Researcher: The target is a DUF1573 domain-containing protein from Eubacteriales: MDLCKKTIGKIGLVLEKTDSYSSDDTETTVFCLYITNYSEKRITGKIILRTVPPVAILPGDDIMMSVKPEGTISMEFKAVKPVDSETPGLLVIIQPDEGNEITARFEKE

The starting antibody Fv, with each chain numbered sequentially, is: VH: EVQLQQSGAELVKPGASVKLSCTSSGFSLIYASIQWVKQRPEEGLEWIGRIILLLGMLKYDPKFQGKATITVDTSSNTAYLQLNSLTSEDTALYYCTRIDFLTRVRKDYWGQGTLVTVSA VL: DIQMTQSPASLSASVGETVTITCRASGNINNKLSWFQQKQGKSPQLLVYSASNLADGVPSRFSGSGSGTQYSLKINSLQPEDFGTYYCQHDYNSLRTFGGGTKLEIK

The predicted pose of the binder on its target:
């Protein structure tokens, strides 16, 4: 089970690879992303998931968030790609309603 | 419960075209690899092609290039196989099949087959 | 194009026997091989994928093995419901090709 951590400003990110499986044509990787708010105020905004190279992200790559002070939220998503294609890297982009955009890069496993 | 319901038998003349349908219930075809398979009477299985809508992937066996066209209508959750310029060699049972790629469970699902008879 | 040669074309065996069906590819297919069962008058069903993995719900008396160009399906302790036709299929290079089939008849 792969687990990667990053802290950027007052936001902690933990990306966990929880499963991986293949069909004849596709590879699916399951992730759980944890977002921790270390600040004194609730953080609201948008989470944008991107891969390089681009692959399908389900159920969506654009998710709204609200995280109370010292709170943690989690979300599960799947990355689906053709079996013959390059393993992507992941970008997690956080756009708070107030404050600066944060980008975290998670390398290929 | 997941089911694939195929259209009824077809009796057609040589040179005509036919369009077979395969309607999914219990899951969306967007999240599946949809394949078509031909079986002539007392013969083995022949793979025609496959479509994966989520990934924009479409592939045909070279023997069916120009003969077969596979499409999916997401609003009706129905896959189609169109066969052109029919000859007696196209008389066969045609199956649709799908494999779900969004779950670890590996199980295929097959329609009941559609018999196409090409008769002069 | 990778061609599949399946043998034997037909096979008779008694309930309780162990049988083996083989499939040879004309080139290395890197374990991208499946086995299907088709009972008389029914649609095919997946038994084995990726050479050796059983599909959901398939009894453990079925097993797949092999690598490279040579693959086998083994049925231990043959049961009456195992009667039917068996097909291998490669899925190498996004193409699929079935073998010619093996008709298994119960003595």

Modeller: Every structure and change in binding here is a computed prediction, unconfirmed by experiment.

Researcher: Taking H: and L: for the heavy and light chains, and no prefix for the target, what do H:I52F and L:D91L do?

Modeller: The design ranks worse than the start. H:I52 in CDR-H2 only grazes T26, and L:D91 in CDR-L3 has no lasting contact. After the swaps the binder cannot be placed reliably, so contacts offer no explanation.

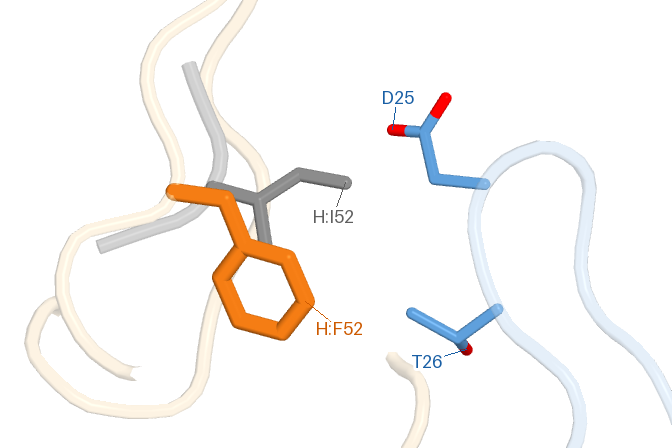
H:I52F near target D25 and T26, with the old side chain gray, the new one orange and target residues blue. Each close-up shows one of several predicted models, with close polar atoms joined by dashes; the text counts only contacts that most of the models share.

Researcher: What about L:D91T with L:R96K?

Modeller: This ranks better and becomes the best design so far. L:T91 rests against D24, in a target loop. L:K96 keeps the arginine's salt bridge to D25 and also touches D24, although H:L55 loses touch with T26. Removing a negative charge beside two aspartates plausibly eases repulsion, but the swaps' contributions cannot be separated.

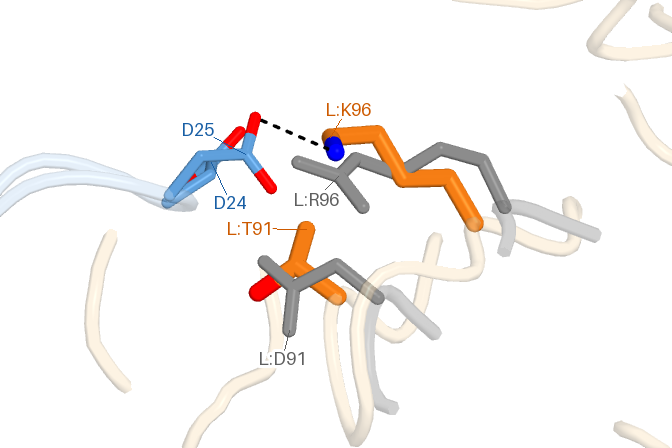
L:R96K and L:D91T beside target D24 and D25.

Researcher: Keeping both, what if we add H:I52L and L:N93E?

Modeller: The ranking is about the same, so neither is kept. H:I52 now sits against D25, whereas leucine only skims D25 and T26. L:93 makes no lasting contact either way. H:F101 loses a backbone hydrogen bond to T28, apparently at little net cost.

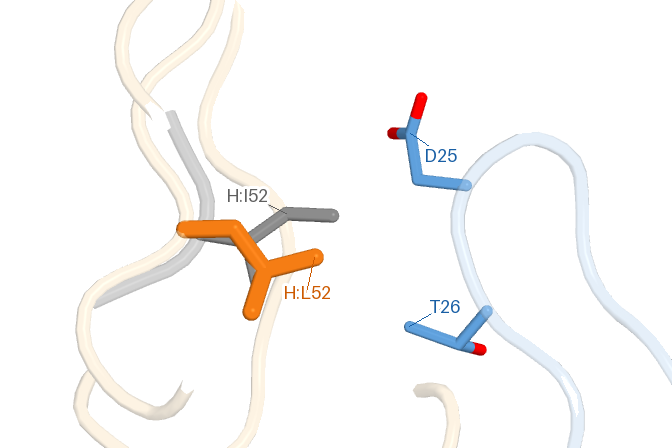
H:I52L near target D25 and T26.

Researcher: How do H:R106K and L:T91Y fare?

Modeller: They are predicted to impair binding. In CDR-H3, lysine preserves the salt bridge that H:R106 makes with D24, and L:Y91 touches D24 as threonine does. These similar contacts leave the drop unexplained.

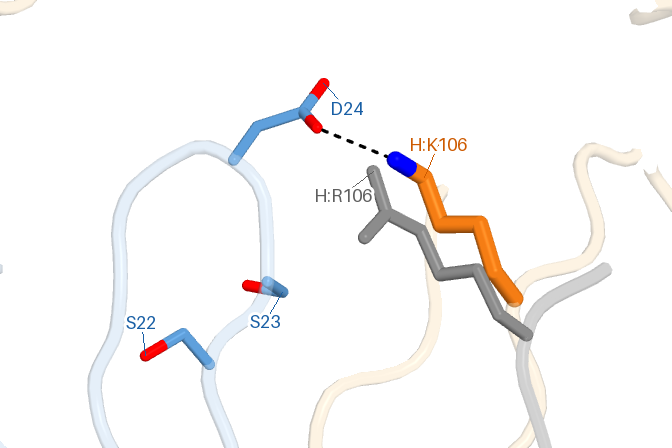
H:R106K beside target S22, S23 and D24.

Researcher: And H:T103V with H:R104V, both in CDR-H3?

Modeller: That design ranks worse. H:103 just brushes Y21 with either side chain. H:R104 lies against Y21 and forms a salt bridge with D19 on the same strand. Valine keeps the Y21 contact but has no charge for D19, which is the likeliest cost.

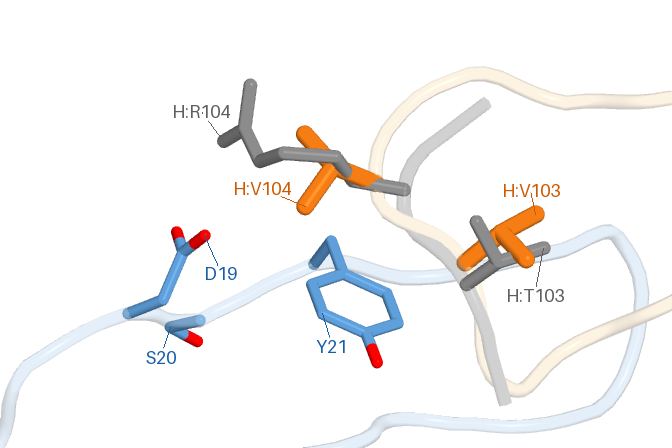
H:R104V and H:T103V beside target D19, S20 and Y21.

Researcher: What happens with H:L54F and L:K96Y?

Modeller: It ranks far worse. H:L54 in CDR-H2 nestles against A56, L58 and V80, a hydrophobic patch on the target's strands, and phenylalanine misses L58. L:Y96 turns the D25 salt bridge into a hydrogen bond. H:F101 also loses V80 and T28. New hydrogen bonds from L:T91 to D24 and L:S94 to D25 apparently cannot compensate.

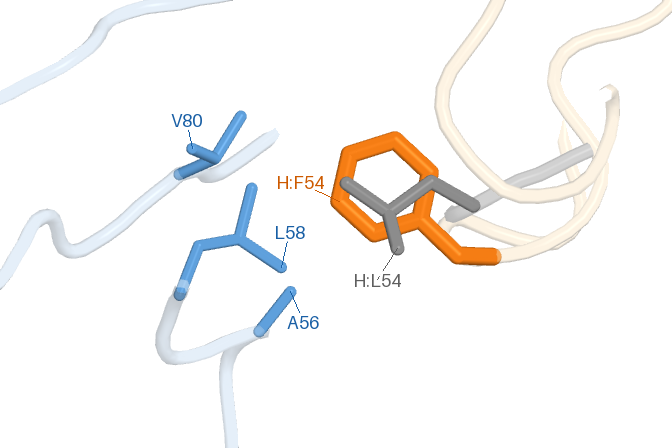
H:L54F beside target A56, L58 and V80.

Researcher: Suppose H:L54H is paired with H:I99K?

Modeller: The pair is predicted to impair binding severely. Histidine retains only A56 of the leucine's partners, and its polar ring probably suits the patch poorly. H:K99 in CDR-H3 comes just within reach of D24, where isoleucine has no lasting contact, but H:R106 loses its salt bridge there. H:L55 also leaves K81 and P82.

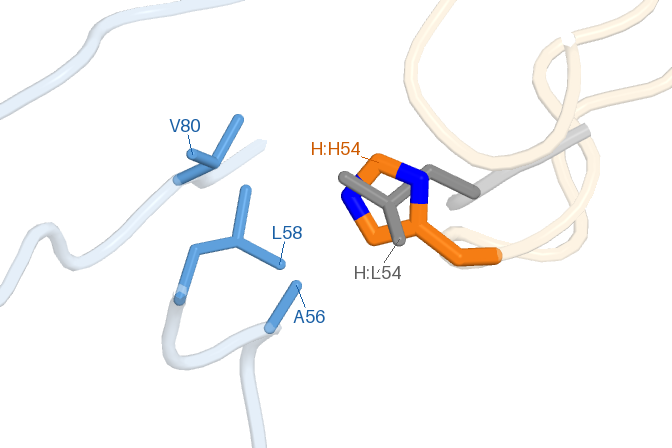
H:L54H beside target A56, L58 and V80.

Researcher: How about H:L55Y and L:T91N?

Modeller: This ranks worse than the best design so far. H:L55 lies along V80, K81 and P82. Tyrosine gives up K81, reaches A56 and forms hydrogen bonds to the backbone of A56 and V80. L:N91 still touches D24, while H:S33 and L:S94 gain hydrogen bonds to D25 and D84 respectively. The contacts do not account for the decline, a reminder that extra hydrogen bonds need not help.

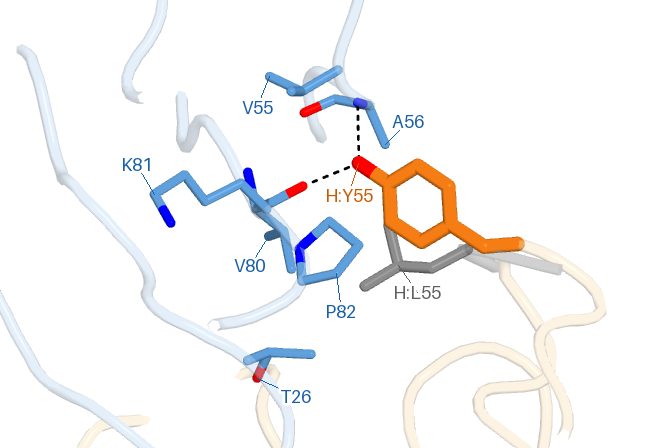
H:L55Y near target A56, V80, K81 and P82.

Researcher: What do H:I52P and H:R104Q give?

Modeller: A design that ranks far worse, with no trustworthy placement on the target. The original residues contact D25, D19 and Y21. Proline could distort CDR-H2, and neutral glutamine cannot form a salt bridge with D19, but both explanations are inferences from chemistry alone.

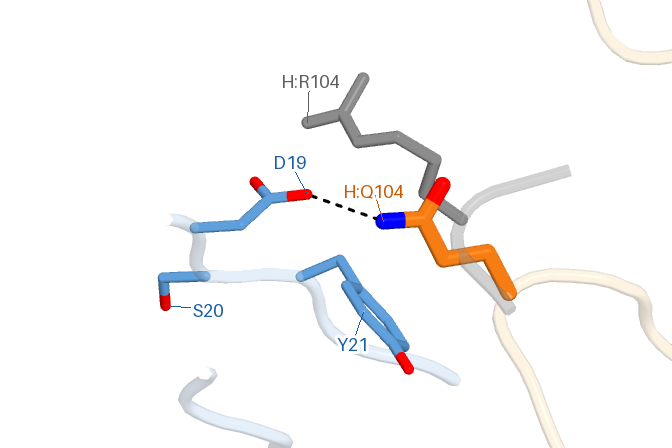
H:R104Q near target D19, S20 and Y21.

Researcher: And H:L55P together with L:K32L?

Modeller: These are predicted to impair binding greatly. Proline makes no lasting contact where leucine covers V80 to P82, and the CDR-L1 swap removes a faint contact with V83. H:L54 also loses L58, and H:F101 its bond to T28. Proline may be too short or rigid for this spot.

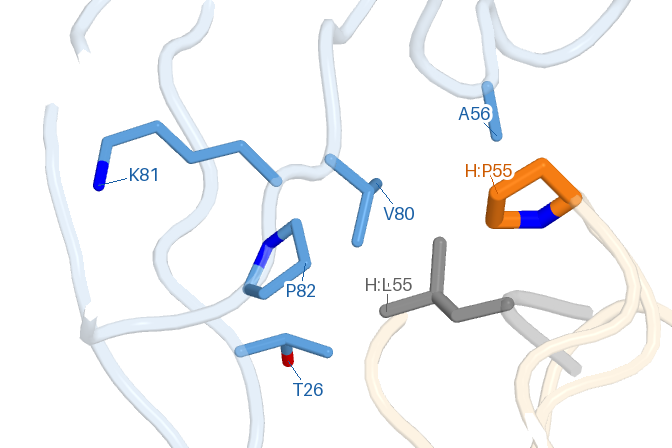
H:L55P near target V80, K81 and P82.

Researcher: What comes of H:L102F with H:R104G?

Modeller: It ranks far worse. H:F102 keeps the leucine's backbone hydrogen bonds to Y21 and K78 and its contact with L58, and also leans on K78. Glycine at H:104 loses the D19 salt bridge and hardly meets Y21. That is the visible loss, though extra loop flexibility or the phenylalanine could contribute.

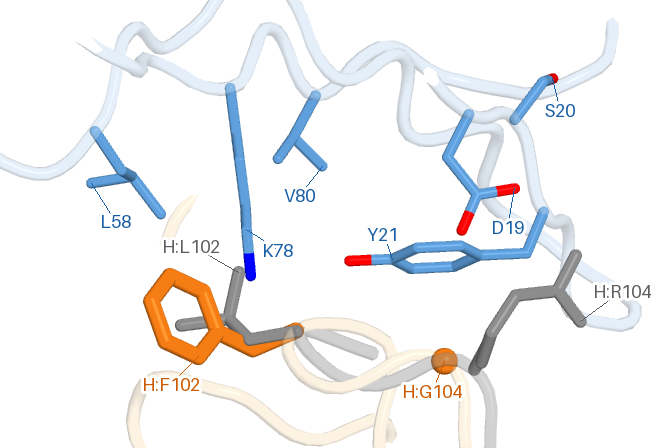
H:L102F and H:R104G near target D19, Y21, L58 and K78.

Researcher: How do H:S33T and L:N93Q compare?

Modeller: They are predicted to improve binding, making this the best design so far. In CDR-H1, serine lightly touches D25, and threonine brushes T26 as well. L:Q93 just reaches D25, where asparagine has no lasting contact. Slightly larger neutral side chains may fill the space around this loop better, but such faint contacts explain little.

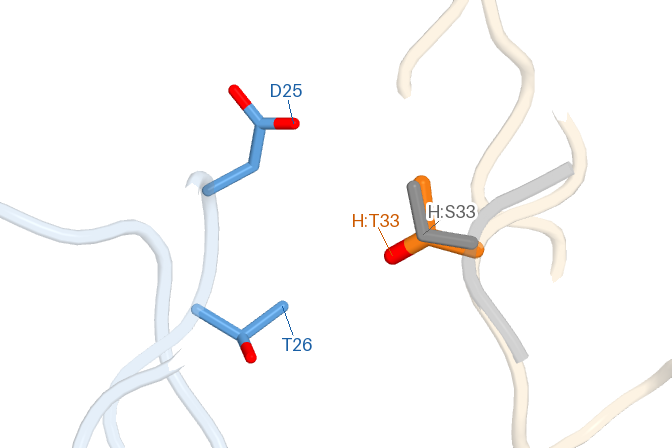
H:S33T near target D25 and T26.

Researcher: Building on that design, what about H:T33K and L:T91N?

Modeller: The result ranks far worse. H:K33 replaces light contacts with salt bridges to D24 and D25, and L:N91 stays against D24. L:K96 gains a bridge to D24, but H:R106 loses its own. Perhaps too many positive groups compete for the same aspartates, although L:T91N may share the cost.

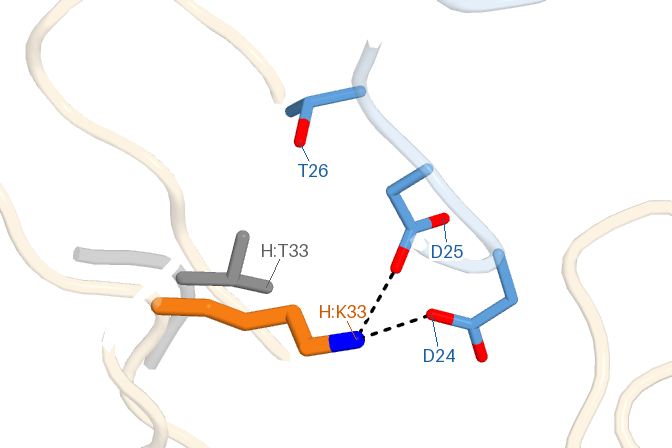
H:T33K beside target D24, D25 and T26.

Researcher: And H:L102F combined with L:T91D?

Modeller: The prediction is that they impair binding sharply. H:F102 holds the backbone bonds to Y21 and K78 but here loses L58. L:D91 puts a negative charge close to D24, and the salt bridge to D24 passes from H:R106 to L:K96. Repulsion is a plausible cause, consistent with the earlier gain when this aspartate is replaced alongside L:R96K.

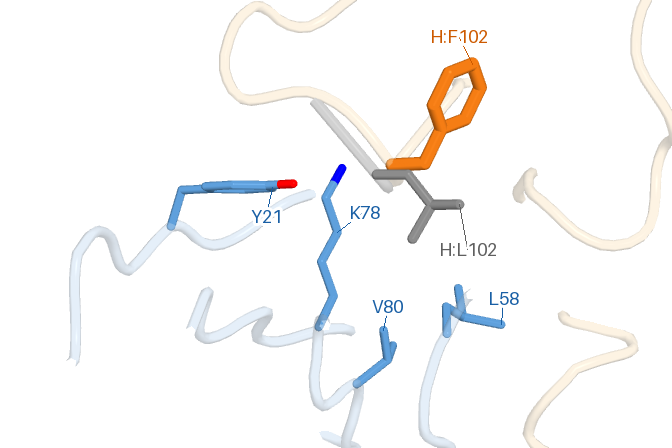
H:L102F near target Y21, L58, K78 and V80.

Researcher: What is the effect of H:L55N and H:T103F?

Modeller: The design ranks far worse. Asparagine leaves only a trace of contact with P82 in place of the leucine's hold on V80 to P82. H:F103, like threonine, merely grazes Y21. H:L102 also loses L58, and H:F101 its bond to T28. A short polar side chain probably covers this largely nonpolar stretch poorly.

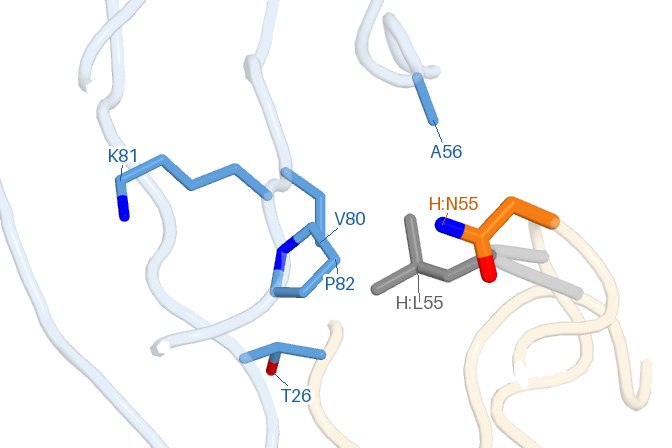
H:L55N near target V80, K81 and P82.

Researcher: What about H:L55W with H:F101I?

Modeller: They rank worse. Tryptophan keeps the contacts with V80, K81 and P82. In CDR-H3, H:F101 touches T26 and V80 and bonds to T28 through its backbone, whereas isoleucine retains only T26. H:L54 loses L58, and H:L102 its bond to K78. The smaller residue at H:101 may loosen this region, or the bulky tryptophan may shift it.

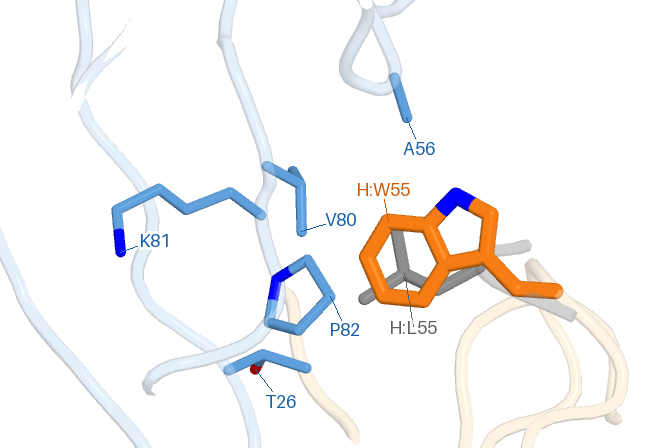
H:L55W beside target V80, K81 and P82.

Researcher: And H:R50T with H:L54Y?

Modeller: This pair is predicted to impair binding substantially. H:R50 in CDR-H2 forms a salt bridge with D25, which threonine scarcely reaches. H:Y54 keeps A56 and L58 and adds a hydrogen bond to the I57 backbone, but loses V80, while H:M57 leaves P82. Both the missing charge and the poorer cover of the patch could matter.

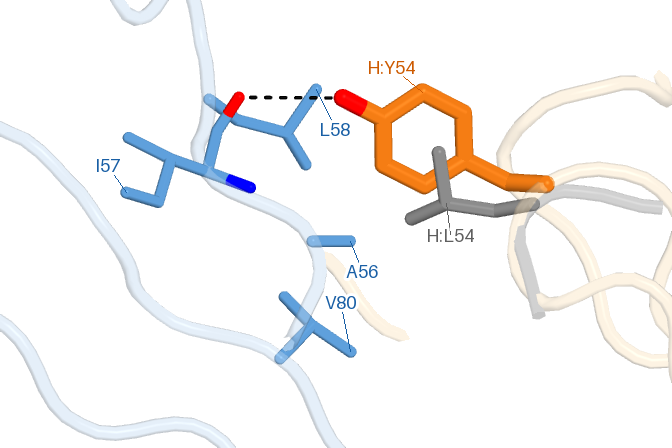
H:L54Y beside target A56, I57, L58 and V80.

Researcher: Which design is best overall?

Modeller: The one carrying L:D91T, L:R96K, H:S33T and L:N93Q. It ranks far better than the start, with moderate confidence in its predicted interface: VH: EVQLQQSGAELVKPGASVKLSCTSSGFSLIYATIQWVKQRPEEGLEWIGRIILLLGMLKYDPKFQGKATITVDTSSNTAYLQLNSLTSEDTALYYCTRIDFLTRVRKDYWGQGTLVTVSA VL: DIQMTQSPASLSASVGETVTITCRASGNINNKLSWFQQKQGKSPQLLVYSASNLADGVPSRFSGSGSGTQYSLKINSLQPEDFGTYYCQHTYQSLKTFGGGTKLEIK

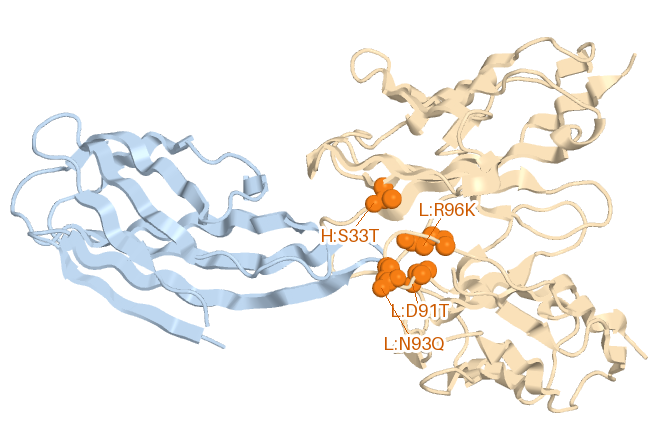
The final complex, with the target pale blue, the binder pale orange and side chains that differ from the start as orange spheres.

Researcher: So what does this target want from a binder?

Modeller: The predictions favor positive charges matched to its aspartates: H:R50 and L:K96 for D25, H:R106 for D24, and H:R104 for D19. Around the D24 and D25 loop, they favor modest neutral side chains, namely H:T33, L:T91 and L:Q93, with H:I52 against D25 and T26.

On the strands, they favor hydrophobic residues that fit closely. H:L54 covers A56, L58 and V80, and H:L55 covers V80 to P82, flanked by H:Y31 on L58 and H:M57 on P82. H:F101 spans T26 and V80, while H:L102 touches L58 and bonds through its backbone to Y21 and K78.

Swaps come in pairs, so individual effects remain inferences. Still, the predictions argue against an acid at L:91, lysine at H:33, uncharged residues at H:50, H:104 or L:96, and proline at H:52 or H:55. They also disfavor trading the leucines at H:54, H:55 and H:102 for aromatic rings, or H:L55 for a short polar side chain, even where new hydrogen bonds appear.